The target was a ribonuclease HI family protein from Planctomycetota.

Target sequence: MRSSRPAFRADVGHVIIAHFDGSCDPNPGGRCAFGFVVRKDGRILHEGRGLAAPPGPGATNNVAEYTGCIRALEWLRYENRREPIVLRGDSELILKQIQGVYKVKSPLLAPLYWRVRELLPEFTALRLEWIPREQNADADRLASSAL

Starting nanobody, numbered sequentially along the chain: QVQLVESGGGLVQAGGSLRLSCAVSGRTFSTLSFGWFRQAPGKEREFVAGISPLGGSTYVADSAKGRFTISRDNAKNSVYLQMDSLKPEDTALYYCAASDWITLRATYGTDFYDYWGQGTQVTVSS

The two are predicted to dock like this:
């Protein structure tokens, strides 16, 4: 909101920027996939993608989005956990749940939420940012390619 | 448009204690990380202690470990710095600062804090 845009200016160019996304086709019930991309100084360090859930009752966009977030954090934990990280996604719901603004009532989402909570303390500096879907195209492409 | 107002500073004898308070208004308190910084005349502003919003994890600079404790009260929208075993070298202007970073576990500098109070003076006499 106010200074909510990250310190992704040239004068603070040592920050790791990661984007994640996930989708199911159809939603709900179909195949779910995730994608994420990690950048530093404009250069791609890593791209990840894969299946998030098989077709069935656990197959929702929210599950796929959480899976993308988790997979990005798991990669970042091994490679960049001591560097400042801005993690971006286009799901306001899951970002506000992770930030503690929204309660997690869904039994389907609760274990994914707690996995994120387990990972967060392993990072020295982490900022979560919501972005519009049109600004998340690379992560969306990666997720779509894994469907 | 986060507003931070520090209070609780003053003059105290070495070995004594003070509790600083930081009243926070204008936006959602529960999503912010907070830190206390201090600045002695002629010196750079330095990190003292920090607290994150999730679970209330805290970090204290080496110079203050075992003596200072940061805490937060979400119901009162307030952040506190309890300072015990005060020394003359703790004399400084103390600033409350707030950050949108959900985790800040190390002594990151002022660039990681988005909002600042005006400071409250702490003077420790020998």
């Amino acid at each position: 909101m106010r200074s909510s845009r990250p310190a992704f200016r040239a004068d603070v160019g040592h920050v790791i920027i990661a984007h994640f996304d996930g989708s199911c086709d159809p939603n709900p019930g179909g195949r779910c996939a995730f994608g994420f991309v990690v950048r530093k100084d404009g250069r791609i360090l890593h791209e990840g993608r894969g299946l998030a859930a098989p077709p069935g009752p656990g197959a929702t966009n929210n599950v796929a989005e959480y899976t993308g977030c988790i997979r990005a954090l798991e990669w970042l934990r091994y490679e960049n956990r001591r560097e400042p990280i801005v993690l971006r996604g286009d799901s306001e719901l899951i970002l506000k749940q992770i930030q503690g603004v929204y309660k997690v009532k869904s039994p389907l989402l609760a274990p994914l939420y707690w996995r994120v909570r387990e990972l967060l303390p392993e990072f020295t500096a982490l900022r979560l940012e919501w972005i519009p879907r049109e600004q998340n195209a690379d992560a969306d492409r990666l997720a779509s390619s894994a469907l | 448009q986060v507003q931070l107002v520090e209070s609780g500073g003053g003059l105290v004898q070495a070995g004594g204690s003070l509790r600083l308070s930081c009243a926070v208004s204008g936006r959602t308190f529960s999503t912010l990380s907070f830190g206390w910084f201090r600045q002695a005349p002629g010196k750079e502003r330095e990190f003292v202690a920090g607290i994150s919003p999730l679970g209330g994890s805290t970090y204290v600079a080496d110079s203050a470990k075992g003596r200072f404790t940061i805490s937060r009260d979400n119901a009162k929208n307030s952040v506190y710095l309890q300072m015990d075993s005060l020394k003359p070298e703790d004399t400084a202007l103390y600033y409350c600062a707030a950050s949108d970073w959900i985790t800040l576990r190390a002594t990151y500098g002022t660039d990681f804090y988005d909002y600042w109070g005006q400071g409250t003076q702490v003077t420790v006499s020998s």

All structures and changes in binding described here were computed, and none was checked by experiment.

## Round 1: D100M+L104V+Y108S

In the binder's CDR3, D100 formed a salt bridge with target R127, L104 rested on target A125, and Y108 covered target P84, T124 and A125. With D100M+L104V+Y108S, the modelled interface deteriorated sharply. No reliable binding pose emerged, so the loss could not be traced to any one mutation.

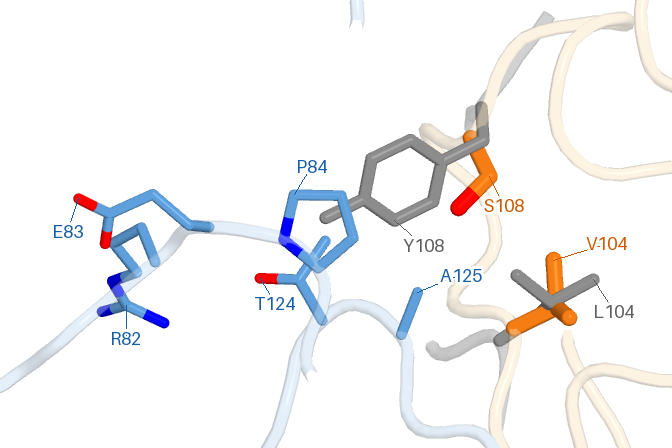
Binder mutations Y108S and L104V near target P84, T124 and A125, with old side chains in gray, new ones in orange and target residues in blue. These views use one predicted model apiece and draw its polar contacts as dashes; only those that persist from model to model count as bonds in the text.

## Round 2: W101Y

Binder W101 spread across target P84, I85, V86, A125, L126 and R127. W101Y was predicted to bind worse. The pose shifted, and tyrosine reached only target A125 to R127, suggesting that the larger indole ring was needed to span both strands of the site.

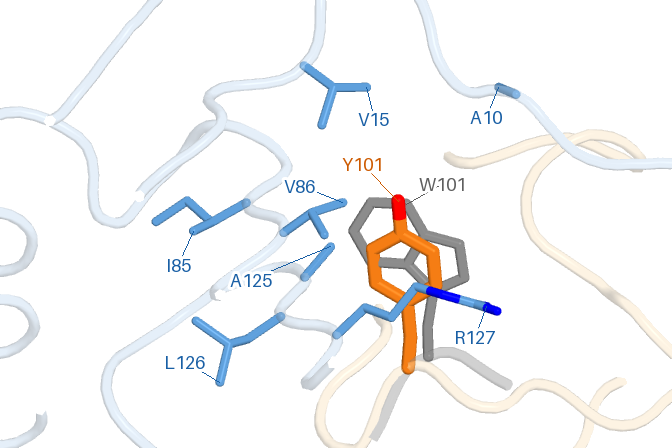
Binder W101Y beside target I85, V86 and A125 to R127.

## Round 3: G26M+T103R+D114E

Binder G26, in CDR1, had no stable contact, T103 shared a backbone hydrogen bond with target L126, and D114 formed a salt bridge with target R127. The calculation disfavored G26M+T103R+D114E. Both interactions survived and R103 added packing on target P121, A125 and L126, but binder L104 left target A125 and binder R105 approached the like-charged target R82. These side effects may have outweighed the gains.

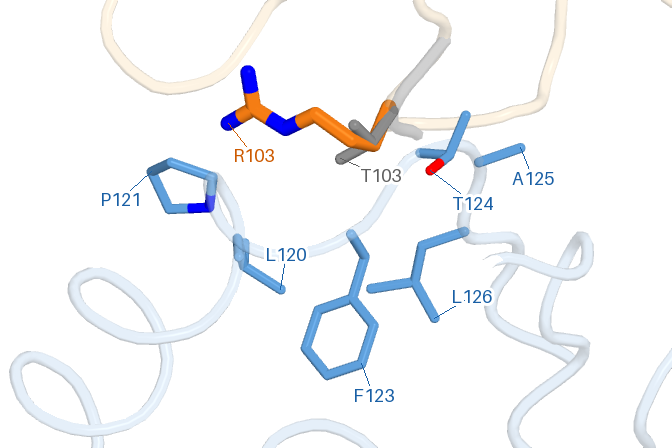
Binder T103R near target P121, A125 and L126.

## Round 4: D114E

D114E alone lengthened the binder's acidic side chain paired with target R127. It was predicted to be neutral. The salt bridge persisted, which suggested that the previous setback involved the other two mutations.

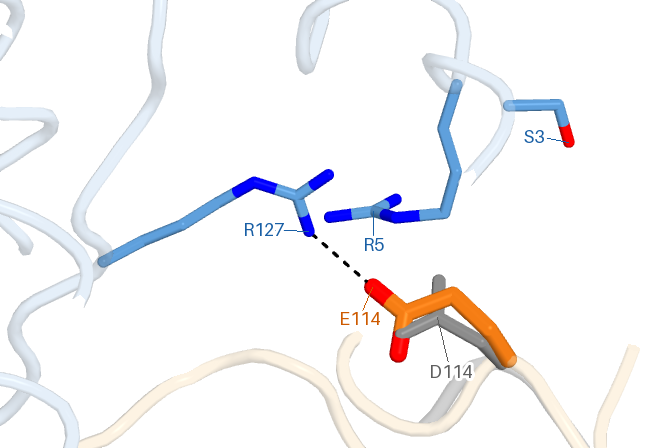
Binder D114E near target R5 and R127.

## Round 5: T103L

T103L replaced the binder threonine whose backbone bonded to target L126. The calculation showed no clear preference. In a shifted pose, L103 only grazed the target, while binder L104 moved onto target L120 and F123 and bonded to the backbone of target T124. The new contacts apparently offset those lost.

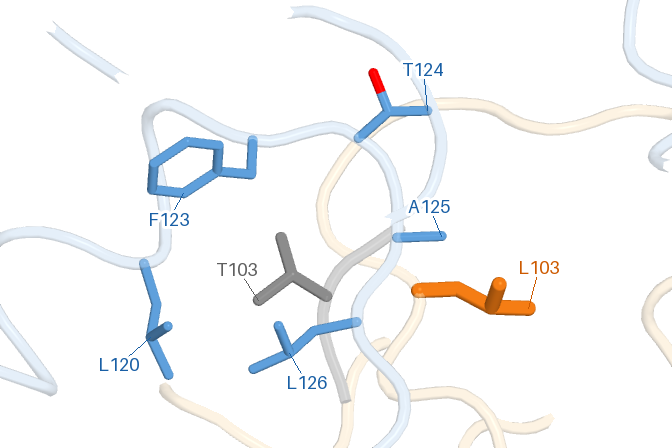
Binder T103L alongside target T124, A125 and L126.

## Round 6: Y108V

Y108V removed the binder ring lying on target P84, T124 and A125. Predicted binding was about the same, leaving the starting design as the current lead. Valine made little contact and the pose shifted, breaking the salt bridge of binder D114. New contacts from binder R105 to target F123 and binder F112 to target A125 may have compensated.

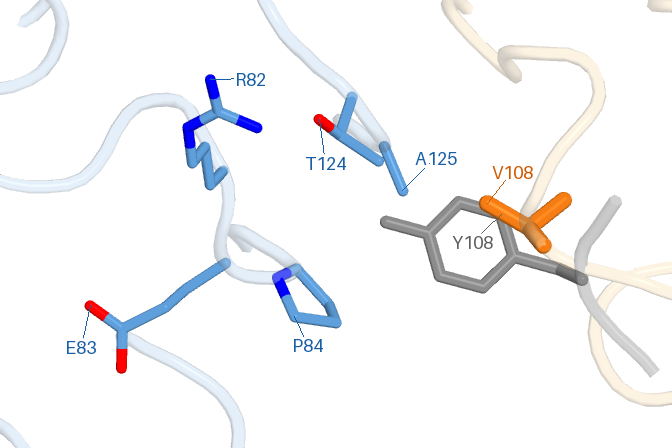
Binder Y108V facing target P84, T124 and A125.

## Round 7: D100T+T103I+L104F

These mutations altered the binder residues engaging target R127, the L126 backbone and A125, respectively. The modelled interface improved, and D100T+T103I+L104F became the current lead.

T100 hydrogen-bonded to target R127, and I103 made only glancing contact. As the pose shifted, F104 settled against target L120, P121 and L126 and formed a backbone hydrogen bond with target T124. An aromatic ring on this hydrophobic patch between helix and strand was a plausible source of the gain, although L104F was never tested alone.

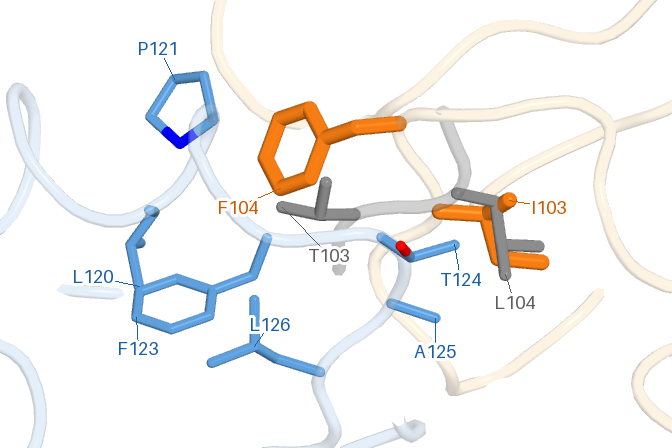
Binder L104F and T103I near target L120, P121, T124 and L126.

## Round 8: D114F

Binder D114 still paired with target R127, and D114F exchanged its charge for an aromatic ring. The mutation was predicted to be beneficial and joined the current lead. F114 lay against target R5, while binder D111 and F112 gained contact with target V12. Packing along the target's N-terminal segment seemed worth more than the salt bridge, perhaps because charged groups pay a price for shedding water.

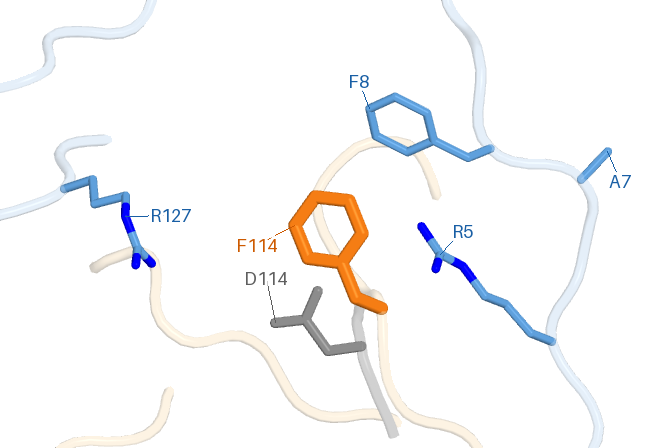
Binder D114F near target R5, F8 and R127.

## Round 9: T31S+I103L+F104R

Binder T31, in CDR1, brushed target Q99 and V101, I103 brushed target T124 and A125, and F104 occupied the hydrophobic patch. T31S+I103L+F104R was far inferior by the score. R104 kept the backbone bond to target T124 and the contact with target P121, but lost target L120 and L126. Placing a charge at this nonpolar surface was the likeliest cause, though the other mutations could have contributed.

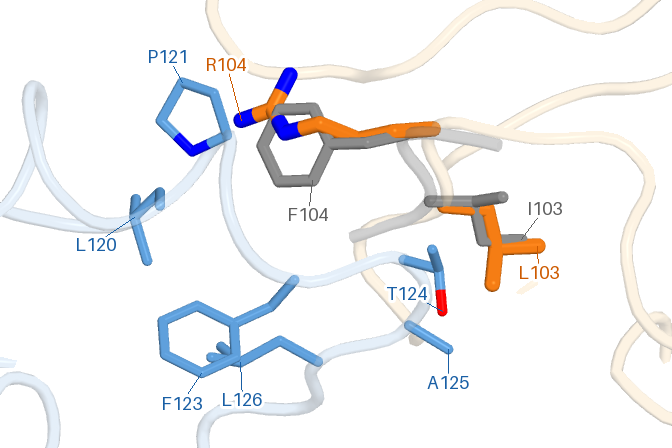
Binder F104R and I103L beside target L120, P121, A125 and L126.

## Round 10: L54M+T100Q+R105H

Binder L54, in CDR2, leaned on target Q99 and R117, and T100 now only skimmed target R127. Binder R105 hydrogen-bonded to the backbone of target P121 and lay against target T124. L54M+T100Q+R105H was strongly disfavored by the calculation. The binder could not be placed with confidence, leaving the cause unresolved.

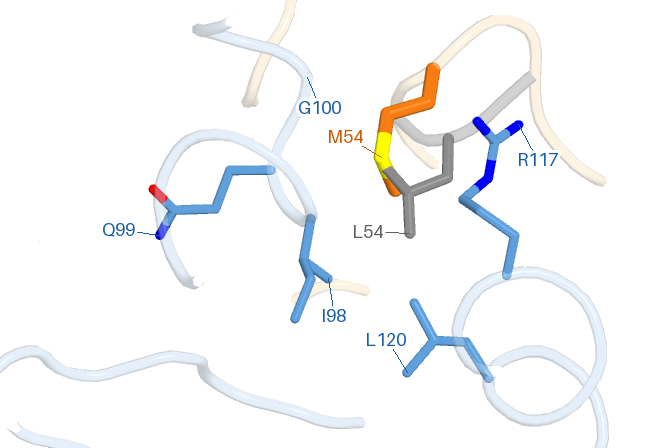
Binder L54M near target Q99 and R117.

## Round 11: G55Y

G55Y added a large side chain where the binder's CDR2 scarcely reached target R117. Its predicted effect was neutral, and it was not retained. Y55 hydrogen-bonded to the backbone of target I98 and contacted target R117, L120 and P121, while binder L54 lost its contact with R117. That loss, or the loss of glycine's backbone freedom, may have cancelled the gains.

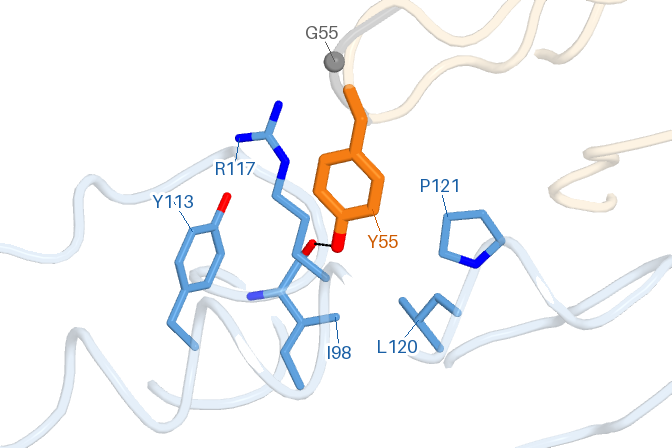
Binder G55Y beside target I98, R117, L120 and P121.

## Round 12: T100W

Binder T100, in marginal contact with target R127, was enlarged by T100W. The variant was predicted to bind much worse. W100 reached target P6, and the contacts alone did not explain the decline. A bulky ring here may have strained the CDR3 loop.

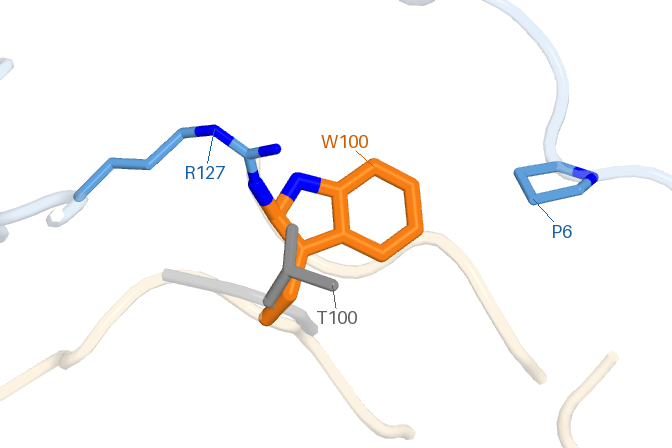
Binder T100W with target P6 and R127.

## Round 13: I102T+Y108F+F114E

Binder I102 bonded backbone to backbone with target L126 and touched target L128, Y108 covered target P84 and T124, and F114 met target R5. I102T+Y108F+F114E was predicted to be highly deleterious. No dependable pose was found. Making two hydrophobic positions polar may have been responsible, but the individual effects could not be separated.

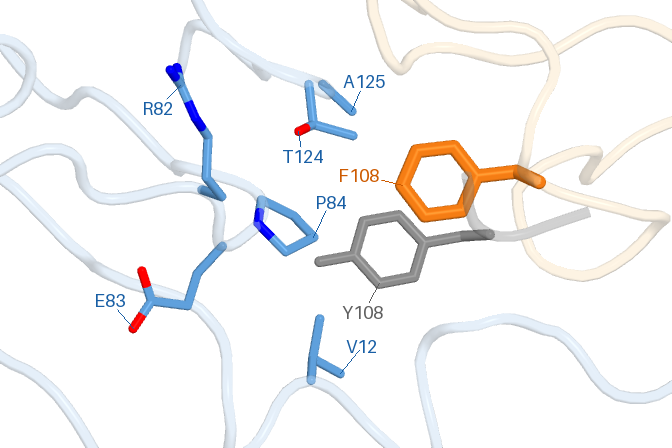
Binder Y108F near target P84, T124 and A125.

## Round 14: I102R

I102R introduced a charge at the binder position that held the backbone of target L126 and rested on target L128. The modelled interface deteriorated markedly. Arginine preserved both contacts, but binder F104 lost its packing against target L126. A long, charged side chain probably suited these leucines poorly and disturbed the neighboring ring.

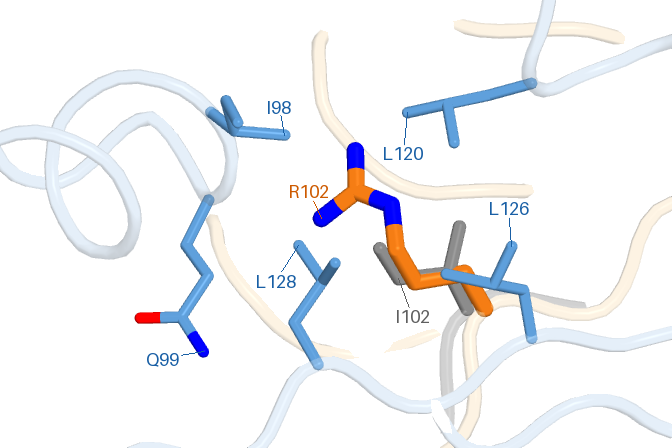
Binder I102R among target Q99, L126 and L128.

## Round 15: R105N

R105N shortened the binder side chain that reached the backbone of target P121 and lay along target T124. By the score, it was inferior to the current lead. N105 still touched T124 but lost the hydrogen bond, presumably because asparagine lacked the reach of arginine.

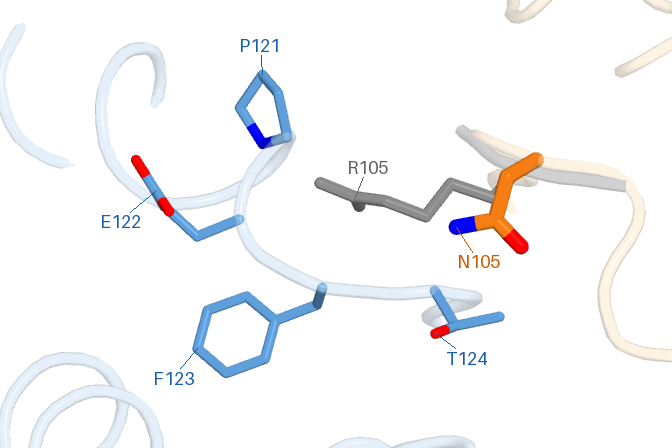
Binder R105N near target P121 to T124.

## Round 16: F112L

Binder F112 contacted target V12 and P84, and F112L made it smaller while keeping it hydrophobic. The calculation strongly favored the mutation, which was carried forward. L112 kept target V12 and released target P84, while binder W101 gained contact with target F8. The smaller residue may have let the target's N-terminal segment fit more closely around the tryptophan, although such a modest change in contacts hardly explained the size of the gain.

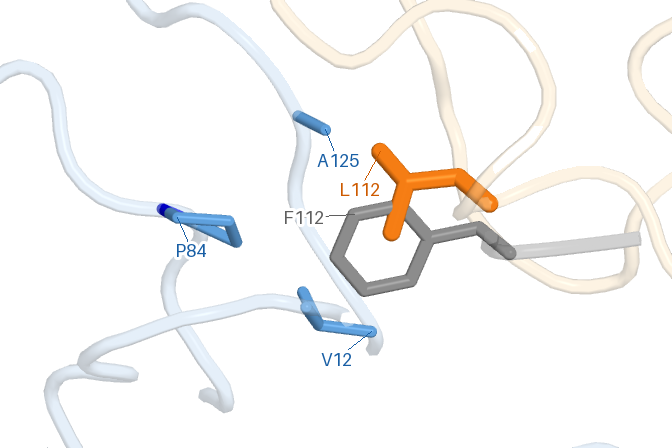
Binder F112L near target V12 and P84.

## The final design and the target's preferences

The best design overall carried D100T+T103I+L104F+F112L+F114 in place of the starting residues, and was predicted to bind far better than the starting nanobody, with a confidently modelled interface.

Final sequence: QVQLVESGGGLVQAGGSLRLSCAVSGRTFSTLSFGWFRQAPGKEREFVAGISPLGGSTYVADSAKGRFTISRDNAKNSVYLQMDSLKPEDTALYYCAASTWIIFRATYGTDLYFYWGQGTQVTVSS

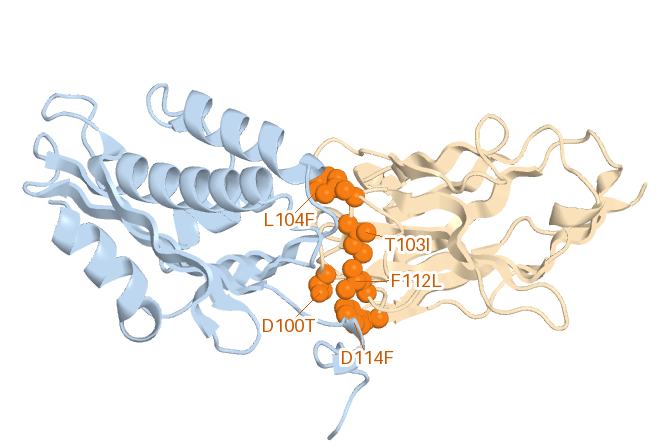
The final complex, with the target in pale blue, the binder in pale orange and side chains that differ from the start as orange spheres.

The predictions favored a CDR3 that hydrogen-bonded to the backbone of target T124 and L126 and surrounded those bonds with hydrophobic packing. Its core was a broad tryptophan at binder position 101, a nonpolar isoleucine at 102 against target L128, a phenylalanine at 104 on target L120, P121 and L126, and an arginine at 105 long enough to reach the backbone of target P121. Toward the target's N-terminus, leucine was preferred to phenylalanine at binder position 112, and phenylalanine to aspartate at 114, where the ring finally rested on target P6.

Binder L54 and Y108 supplied flanking contacts, and positions 55, 103 and 108 each tolerated a single mutation without predicted gain. The calculations argued against a smaller ring at 101, a shorter side chain at 105, tryptophan at 100, and positive charge at 102 and probably at 104.